Side-chain swaps in a nanobody directed at a bacterial 8-oxo-dGTP diphosphatase

Target sequence: MTHVVVGIIIKNTKPESYLLVSSIKDFGKYTGYYYPVGGHVDEGEGELGALKRETKEELNVNIIKAKKIVDTDSDIKNQKTSWYLCEIDSYNFNIDSRELKDVGFFTKEEMGKMNIWPATKKIFKKYIFNKN

Starting nanobody: QVQLVESGGGLVQAGGSLRLSCAASRSISSIDLMGWYRQAPGKQRELVADITNDGDTNYADSVKGRFTIARDNAKNTAYLQMNSLKPEDTAVYYCNAVYFIGSPTQLWGQGTQVTVSS

The predicted pose of the binder on its target:
Amino acid sequence: MTHVVVGIIIKNTKPESYLLVSSIKDFGKYTGYYYPVGGHVDEGEGELGALKRETKEELNVNIIKAKKIVDTDSDIKNQKTSWYLCEIDSYNFNIDSRELKDVGFFTKEEMGKMNIWPATKKIFKKYIFNKN
Amino acid sequence: QVQLVESGGGLVQAGGSLRLSCAASRSISSIDLMGWYRQAPGKQRELVADITNDGDTNYADSVKGRFTIARDNAKNTAYLQMNSLKPEDTAVYYCNAVYFIGSPTQLWGQGTQVTVSS
Repeated sequence: MTHVVVGIIIKNTKPESYLLVSSIKDFGKYTGYYYPVGGHVDEGEGELGALKRETKEELNVNIIKAKKIVDTDSDIKNQKTSWYLCEIDSYNFNIDSRELKDVGFFTKEEMGKMNIWPATKKIFKKYIFNKN
Repeated sequence: QVQLVESGGGLVQAGGSLRLSCAASRSISSIDLMGWYRQAPGKQRELVADITNDGDTNYADSVKGRFTIARDNAKNTAYLQMNSLKPEDTAVYYCNAVYFIGSPTQLWGQGTQVTVSS
């Protein structure tokens, strides 16, 4: 079973903004598309432990608040994704340039004008932007 | 875990046609992008064509008008129809799948040889 955790990291601006990254890898049409940070849950690791580890590895910052939003399953058999809403201790990123091309905070309005992975757009629409 | 198996390569004379198939071991309805890359001896691997889950296609300039990519989700298969083949199309062709359920992931097939004789 493949288990992935994703951290939707908020910045308490007005309006709120959300941390998105893009990969350096060639994904054809999806090259440079944005998504939140995350990664695989290692054997014997808890969801929050994995999320903290991945965020530290990718951005060199620490998660200080986390609240689970939803678990989603995939058509790809035995795949589970756990989505968290998070806050971090610092916005002074040291990204791993071997994996990531870009990092930034973006508002809902800005995200509507960006290239964002479809699954990320769906989660934001359903669980983040549709709060009321 | 998803596995990709290519088939349909071989030897063909210039001007001929081949159809490559890439069968996924799982449903491909969750795969955001399927496509082919190719690598000739002494050259870097290059994109040939890809197709999104929605059916949007993209082609390298060198193959536009000659190659057609399609996917059949009911058969868990993507196809590359290669017409008007040229010797410079000679390469190992690799199926590639990209999916996203929390982070971008790539899978690669083993490759199938296409050889176009003059």

The site combined target strands (Val4, Val6, Gly39, Ser74, Gln79, Thr81, Trp83), loops (Asp26 to Tyr30, Tyr35, Pro36, Asp75 to Lys77, Trp117) and a helical stretch (Pro118 to Thr120). The nanobody's CDR3 loop lay against the aromatic target residues Phe27, Tyr35 and Trp117, while CDR1 reached Tyr30 and Asp75 and CDR2 met Lys29. Residues are numbered sequentially along each chain, without antibody-specific numbering.

All structures and binding outcomes here were predicted, and none rests on a measured affinity. Each variant carried one or two nanobody swaps and was compared with the template, the best design up to that point.

1. Asp50→Glu + Pro104→Phe came out far behind in the prediction. In the template, Asp50 of CDR2 grazed target Gly28 and Lys29, and Pro104 of CDR3 nestled against target Phe27, Tyr35 and Trp117. The variant could not be placed reliably, so its contacts were unknown. Phenylalanine may have been too large for the space proline filled, although the swaps could not be separated.

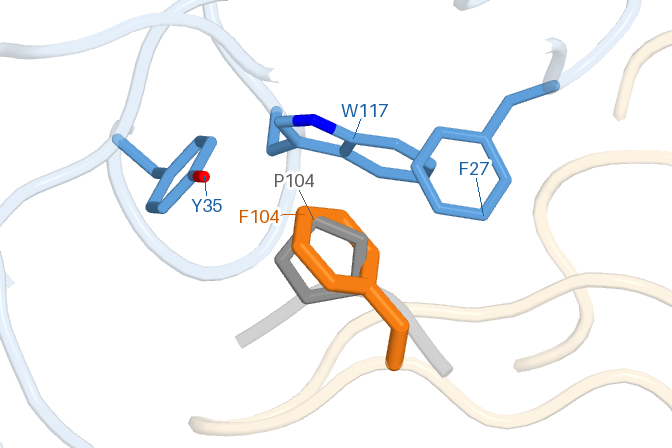
Pro104→Phe beside target Phe27, Tyr35 and Trp117, with the old side chain gray, the new one orange and target residues blue, as in all close-ups. Dashes in these pictures mark polar contacts in a single prediction; some don't hold up in repeat predictions, and the text doesn't count them.

2. With Ser30→Ile + Gly102→Ile, computed binding went down. In CDR1, Ile30 only brushed target Asp75, much as serine had. In CDR3, Gly102 had lightly touched several strand and loop residues, whereas isoleucine pressed on target Val4 and Gly39. Binder Ser103 gained contact with target Tyr35, but binder Asp56 lost its salt bridge to target Lys29. The added hydrophobic contact evidently did not pay for the other changes.

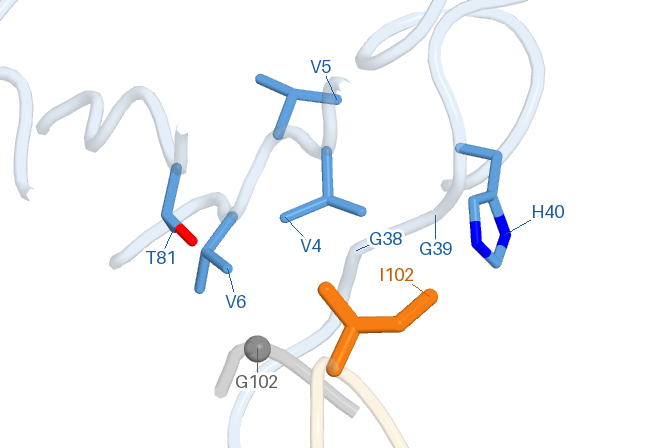
Gly102→Ile with target Val4, Val6, Gly39 and Thr81.

3. Ser29→Ile + Gly102→Ser left predicted affinity about the same. Isoleucine could not keep the hydrogen bond from CDR1 Ser29 to target Asp75 and merely skimmed Ile76. Ser102 settled against target Val4, binder Ser103 met target Tyr35, and framework Tyr37 gained a hydrogen bond to target Asp26. Gains and losses may have cancelled, and a small side chain seemed tolerable at 102.

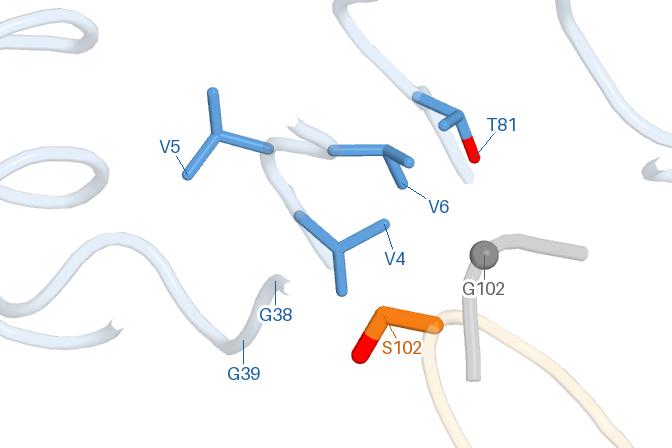
Gly102→Ser with target Val4, Val6, Gly39 and Thr81.

4. Asp32→Glu + Phe100→Pro was predicted to bind far more weakly. Asp32 of CDR1 had rested on target Tyr30 and Trp117, and Phe100 of CDR3 on target Tyr35, Trp117 and Ala119. No trustworthy complex emerged. Proline removes the aromatic ring and restricts the backbone, a plausible cause, but the longer acid at 32 may also have contributed.

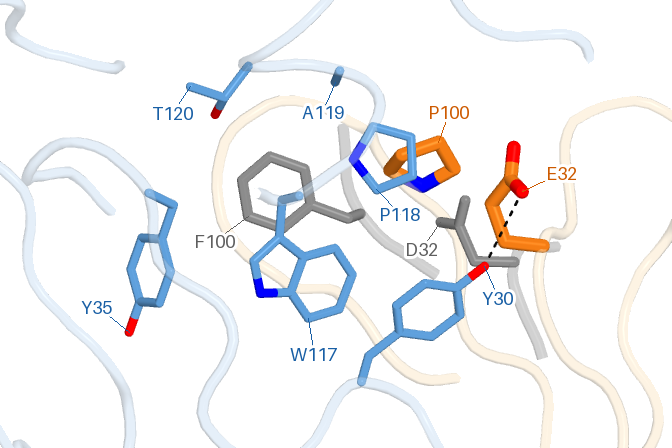
Phe100→Pro and Asp32→Glu with target Tyr30, Tyr35, Trp117 and Ala119.

5. Predicted affinity decreased sharply with Tyr99→Ile + Pro104→Ser, both in CDR3. Tyr99 had made no consistent target contact, while Pro104 had sat among the target's aromatic rings. The variant's position on the target was uncertain. Serine offers less nonpolar surface and less rigidity than proline, and Tyr99 might have supported the loop's shape.

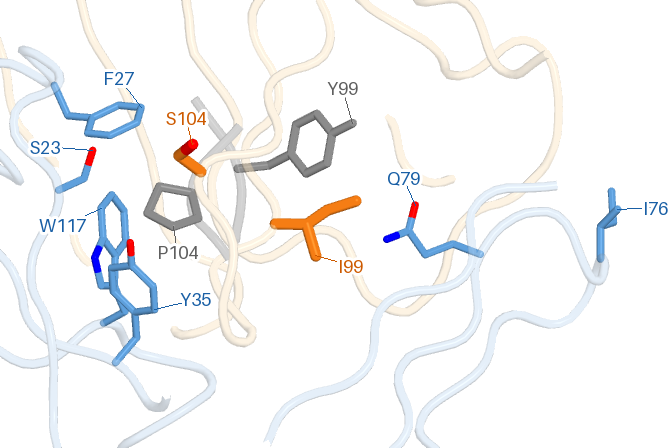
Pro104→Ser and Tyr99→Ile with target Phe27, Tyr35, Ile76 and Trp117.

6. Ser103→Thr, in CDR3, came out ahead in the prediction and became the template. Serine had lacked a stable partner, but threonine, larger by one methyl group, fitted against target Val4 and Gly39. Binder Thr105 gained contact and a hydrogen bond with target His40, and binder Tyr37 bonded to target Asp26, although the bond from binder Ser29 to target Asp75 disappeared. The methyl probably filled a small gap over the strands.

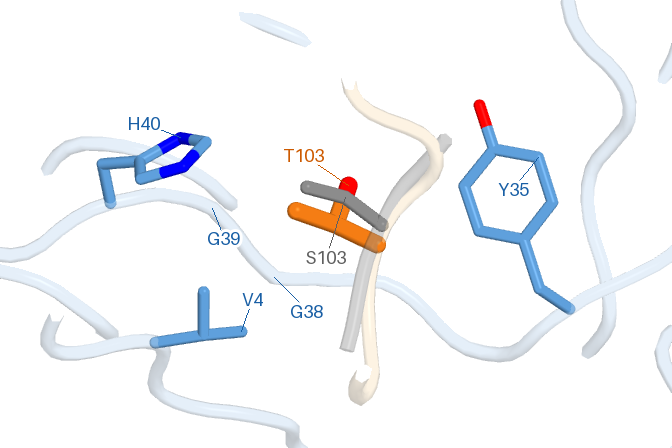
Ser103→Thr with target Val4, Gly39 and His40.

7. The modelled interface deteriorated with Ile28→Gln + Pro104→Ile. Position 28 of CDR1 stayed marginal, and Ile104 touched the same three target aromatics as proline. However, the nanobody shifted: its Ile101 left target Val4 and its Thr105 left target His40, despite new contacts that included binder Val2 with target Ile76. Proline may have helped set the loop's geometry in a way that hydrophobicity could not replace.

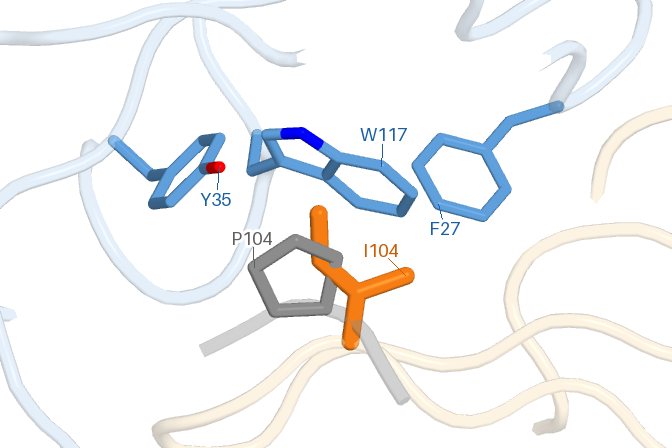
Pro104→Ile with target Phe27, Tyr35 and Trp117.

8. Ile101→Ala + Gln106→Lys, both in CDR3, made little difference to computed binding. Alanine gave up isoleucine's side-chain contacts with target Val4 and Gln79, but kept the backbone hydrogen bond to Thr81 and added one to Gln79. Lys106, like glutamine, lay on target Phe27 and bonded to the Asp26 backbone. The nanobody moved, gaining contact with target Ile76 and losing its bond to His40. A large hydrophobic side chain therefore appeared dispensable at 101.

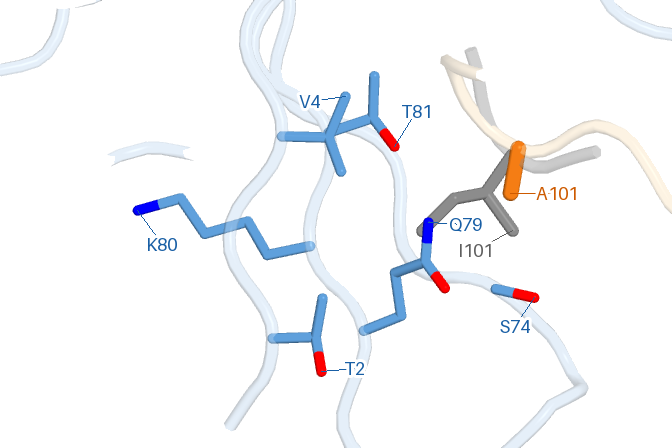
Ile101→Ala with target Val4, Ser74, Gln79 and Thr81.

9. With Ile28→His + Gly102→Phe, computed binding fell steeply. Ile28 had only skirted target Ile76 and Gln79, whereas Gly102 lay close to target Val4, Val6, Tyr35, Pro36, Thr81 and Trp83. No dependable placement was found. Crowding at 102 would fit the series, in which serine was tolerated and larger residues fared progressively worse, though each had an accompanying swap.

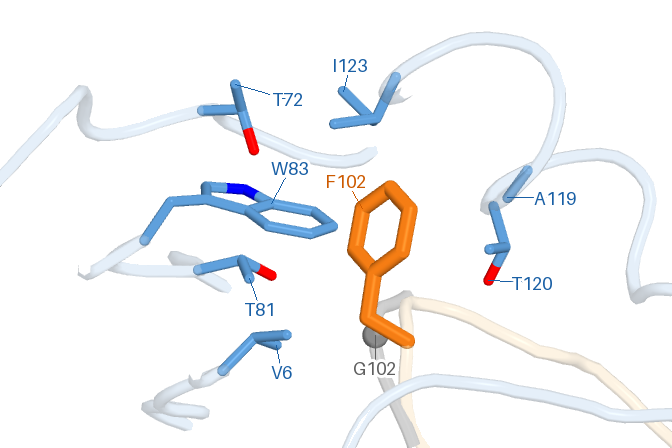
Gly102→Phe with target Val6, Thr81, Trp83 and Ala119.

10. Thr105→Asp, in CDR3, came out level with the template in the prediction. Aspartate preserved threonine's contact and hydrogen bond with target His40, suggesting that either polar side chain could serve this partner. Additional contacts elsewhere, including binder Val98 with target Trp117, brought no clear benefit, and the template kept threonine.

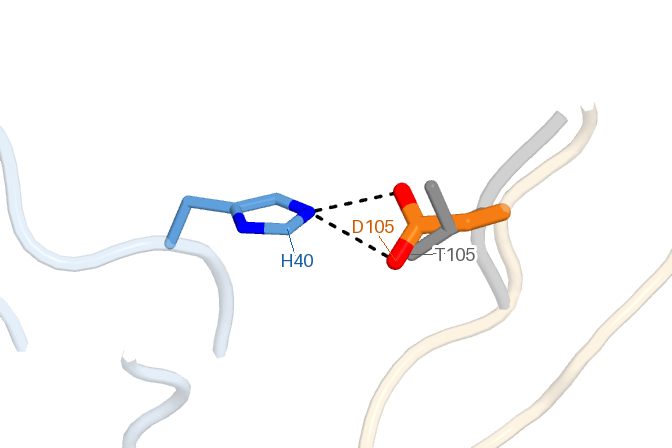
Thr105→Asp with target His40.

11. Asp50→His + Asp56→Asn, both in CDR2, was predicted to bind more weakly. Position 50 remained at the fringe of target Gly28. Asparagine resembles aspartate in shape but has no charge, and the salt bridge from position 56 to target Lys29 dwindled to a faint contact. That loss was the likeliest explanation in this binding arrangement, though His50 was not tested alone.

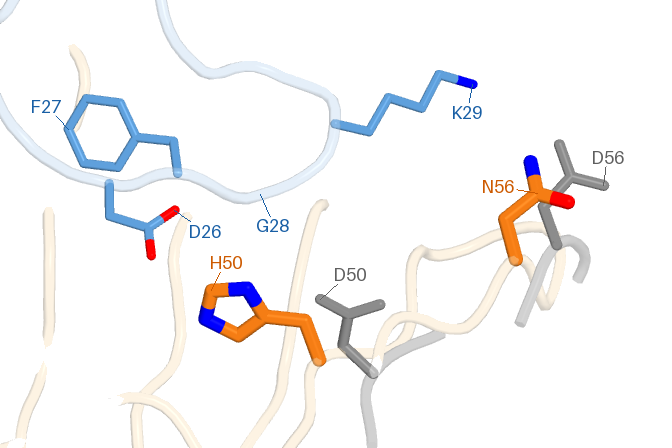
Asp50→His and Asp56→Asn with target Gly28 and Lys29.

12. Predicted affinity decreased with Thr103→Ala. Threonine had fitted closely against target Val4 and Gly39, but alanine only glanced off these and nearby Tyr35 and Gly38. A new contact between binder Val98 and target Trp117 did not compensate. Since both serine and alanine trailed threonine, its branched side chain probably supplied the volume needed here.

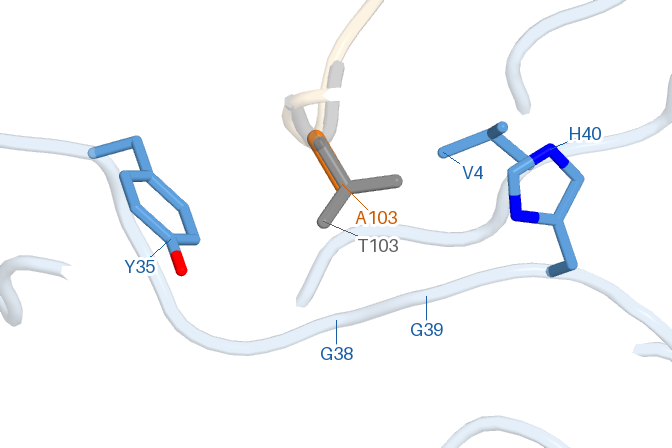
Thr103→Ala with target Val4, Tyr35, Gly38 and Gly39.

13. Ile28→Leu + Val98→Met fell far behind in the prediction. Leu28 had no persistent target contact, and Met98 in CDR3 lay against target Phe27 as valine had. Binder Asp56 lost its salt bridge to target Lys29 and binder Thr105 lost target His40, while contacts formed with target Asp75, Lys77 and Thr120. The longer methionine may have displaced neighbouring loops, but the contacts did not clearly explain so large a drop.

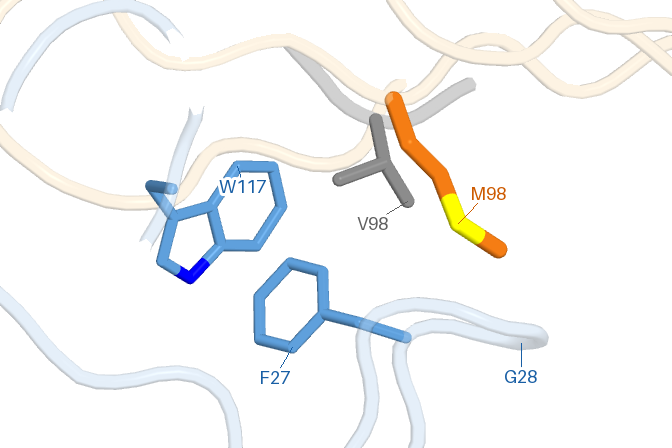
Val98→Met with target Phe27, Gly28 and Trp117.

14. The modelled interface deteriorated greatly with Phe100→Val. Valine still touched target Trp117 and Ala119 but no longer reached Tyr35. Binder Thr103 also came away from target Val4 and Gly39, and the salt bridge to target Lys29 broke, despite gains at Asp26 and Ile76. This single swap suggested that a long side chain at 100 helped seat the whole of CDR3.

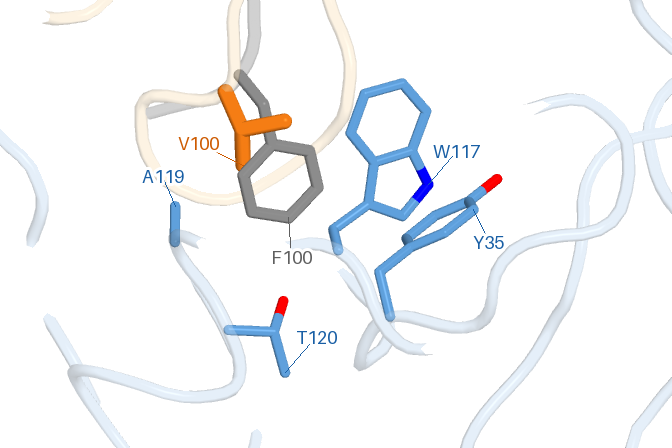
Phe100→Val with target Tyr35, Trp117 and Ala119.

15. Tyr99→Ser + Thr103→Tyr sent computed binding far down. Tyr99 had only light contact with target Thr2 and Gln79, while Thr103 had been snug against target Val4 and Gly39. The resulting complex was too uncertain to interpret. Tyrosine may have overfilled the space at 103, although both variants that removed Tyr99 did badly, so that loss could also have mattered.

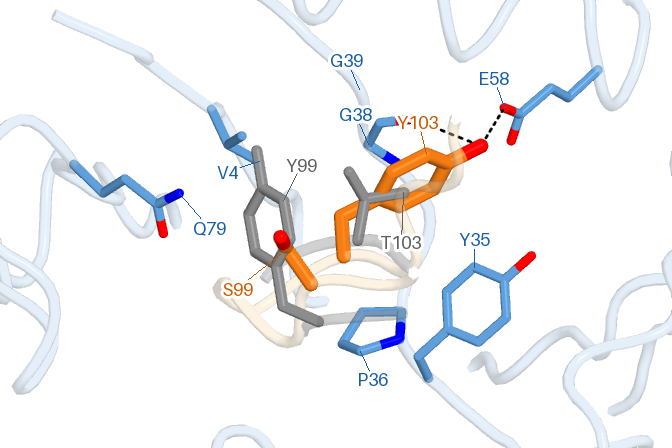
Thr103→Tyr and Tyr99→Ser with target Val4, Tyr35, Gly39 and Gln79.

16. Arg26→Tyr + Phe100→Met was predicted to bind about as tightly as the template. Position 26 of CDR1 exchanged slight contacts with target Met1 and Asn78 for equally slight ones with Asp75 and Lys77. Methionine lost target Ala119 but, unlike valine, spanned Tyr35 and Trp117. Elsewhere, binder Ile101 lost its hold on target Val4 and Thr81, while binder Tyr99 gained target Ile76. Nonpolar reach thus seemed more important at 100 than aromaticity.

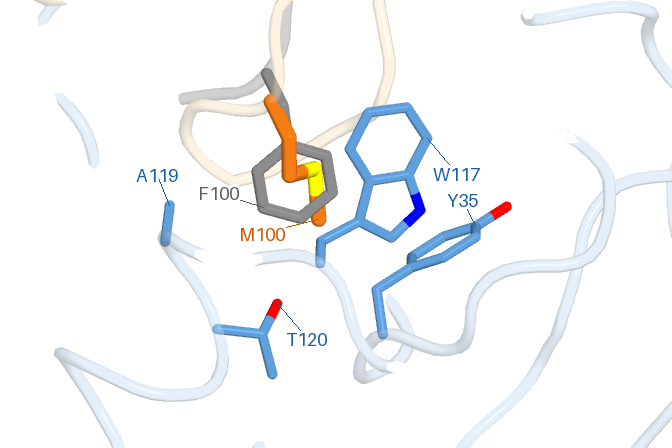
Phe100→Met with target Tyr35, Trp117 and Ala119.

17. With Ile101→Asp + Thr105→Asp, predicted affinity increased, and both swaps entered the template. Asp101 gave up target Val4 but hydrogen-bonded to Ser74 and Gln79, with backbone bonds to Gln79 and Thr81. The nanobody shifted, and Asp105 formed a salt bridge with target Lys77 in place of threonine's bond to His40. Binder Ser30 bonded to target Asp75, while the Lys29 salt bridge and the contact of binder Phe100 with target Ala119 were lost. Asp105 alone had been neutral, which pointed to Asp101, or the two together, as better matching this polar surface.

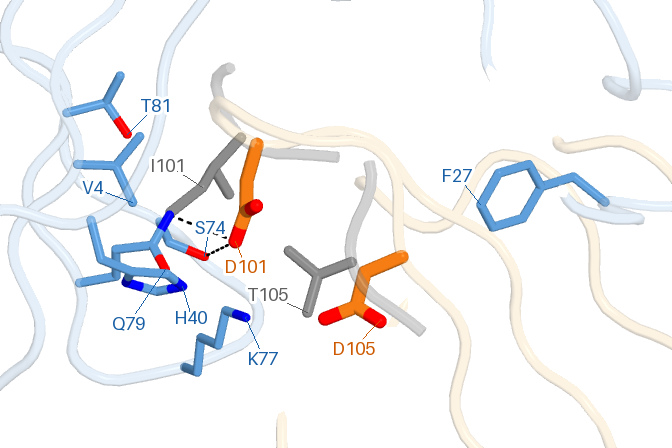
Ile101→Asp and Thr105→Asp with target His40, Ser74, Lys77, Gln79 and Thr81.

18. The modelled interface improved with Ile28→Val + Leu33→Ala, both in CDR1, and the pair was kept. Ile28 had lacked a lasting contact in this template, whereas valine lay against target Asp75 and Ile76. Ala33 retained target Tyr30 but released Lys29. Binder Arg26 traded its contacts with target Ile76 and Lys77 for a hydrogen bond to the Asp75 backbone. Framework Val2 formed a backbone-to-backbone bond with target Ile76, and binder Gln1 met target Lys77. Smaller side chains may have let the nanobody settle closer, though neither swap was isolated.

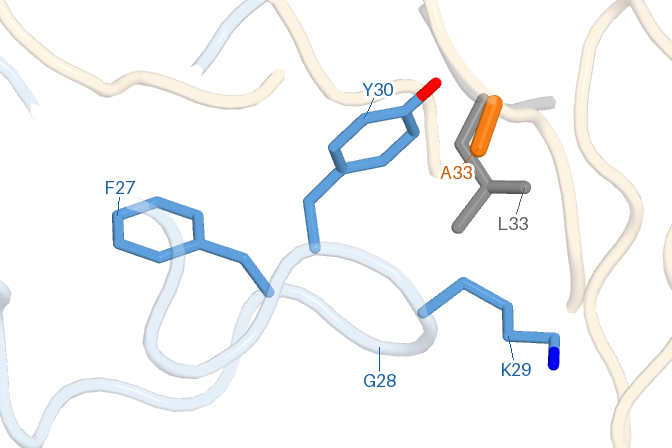
Leu33→Ala with target Phe27, Gly28, Lys29 and Tyr30.

Variant 18 was the best design overall. It carried Ile28→Val + Leu33→Ala + Ile101→Asp + Ser103→Thr + Thr105→Asp and was predicted to bind far more tightly than the starting nanobody, with a confidently modelled interface.

Final nanobody: QVQLVESGGGLVQAGGSLRLSCAASRSVSSIDAMGWYRQAPGKQRELVADITNDGDTNYADSVKGRFTIARDNAKNTAYLQMNSLKPEDTAVYYCNAVYFDGTPDQLWGQGTQVTVSS

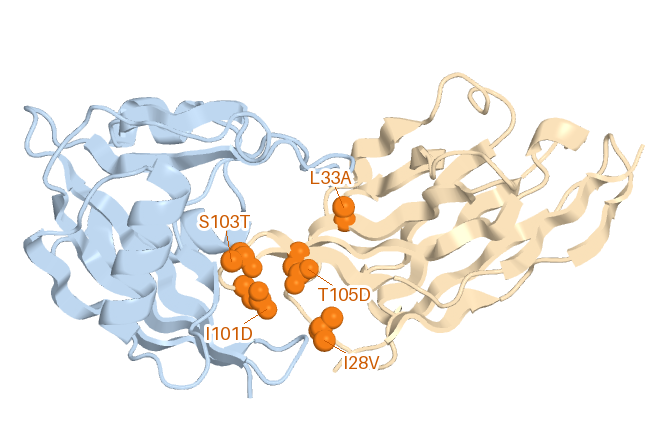
The whole final complex, with the target pale blue, the nanobody pale orange and side chains that differ from the start shown as orange spheres.

Against this target, the predictions favored a nonpolar CDR3 core flanked by polar contacts. Binder Val98, Phe100 and Pro104 covered the aromatic patch of target Phe27, Tyr35 and Trp117. Position 100 needed a long hydrophobic side chain, phenylalanine or possibly methionine, and no variant that replaced Pro104 matched its template. Glycine or serine suited 102. Threonine was preferred at 103, although its close contacts did not persist in the final complex.

Along target Ser74 to Thr81, the predictions favored hydrogen bonds and complementary charge: binder Asp101 facing target Ser74 and Gln79, and binder Asp105 facing target Lys77. Binder Ser29 and Ser30 bonded to target Asp75, while binder Val2, Val28, Ile31, Tyr99 and Leu107 gathered around target Ile76. The compact pair Val28 and Ala33 suited this final arrangement, which no longer depended on a salt bridge to target Lys29.

The changes to avoid were valine at 100 and alanine at 103, each of which lowered computed binding alone. Paired swaps also argued, less conclusively, against bulky residues at 102 or 103, proline at 100, methionine at 98, and the loss of Tyr99 or Pro104.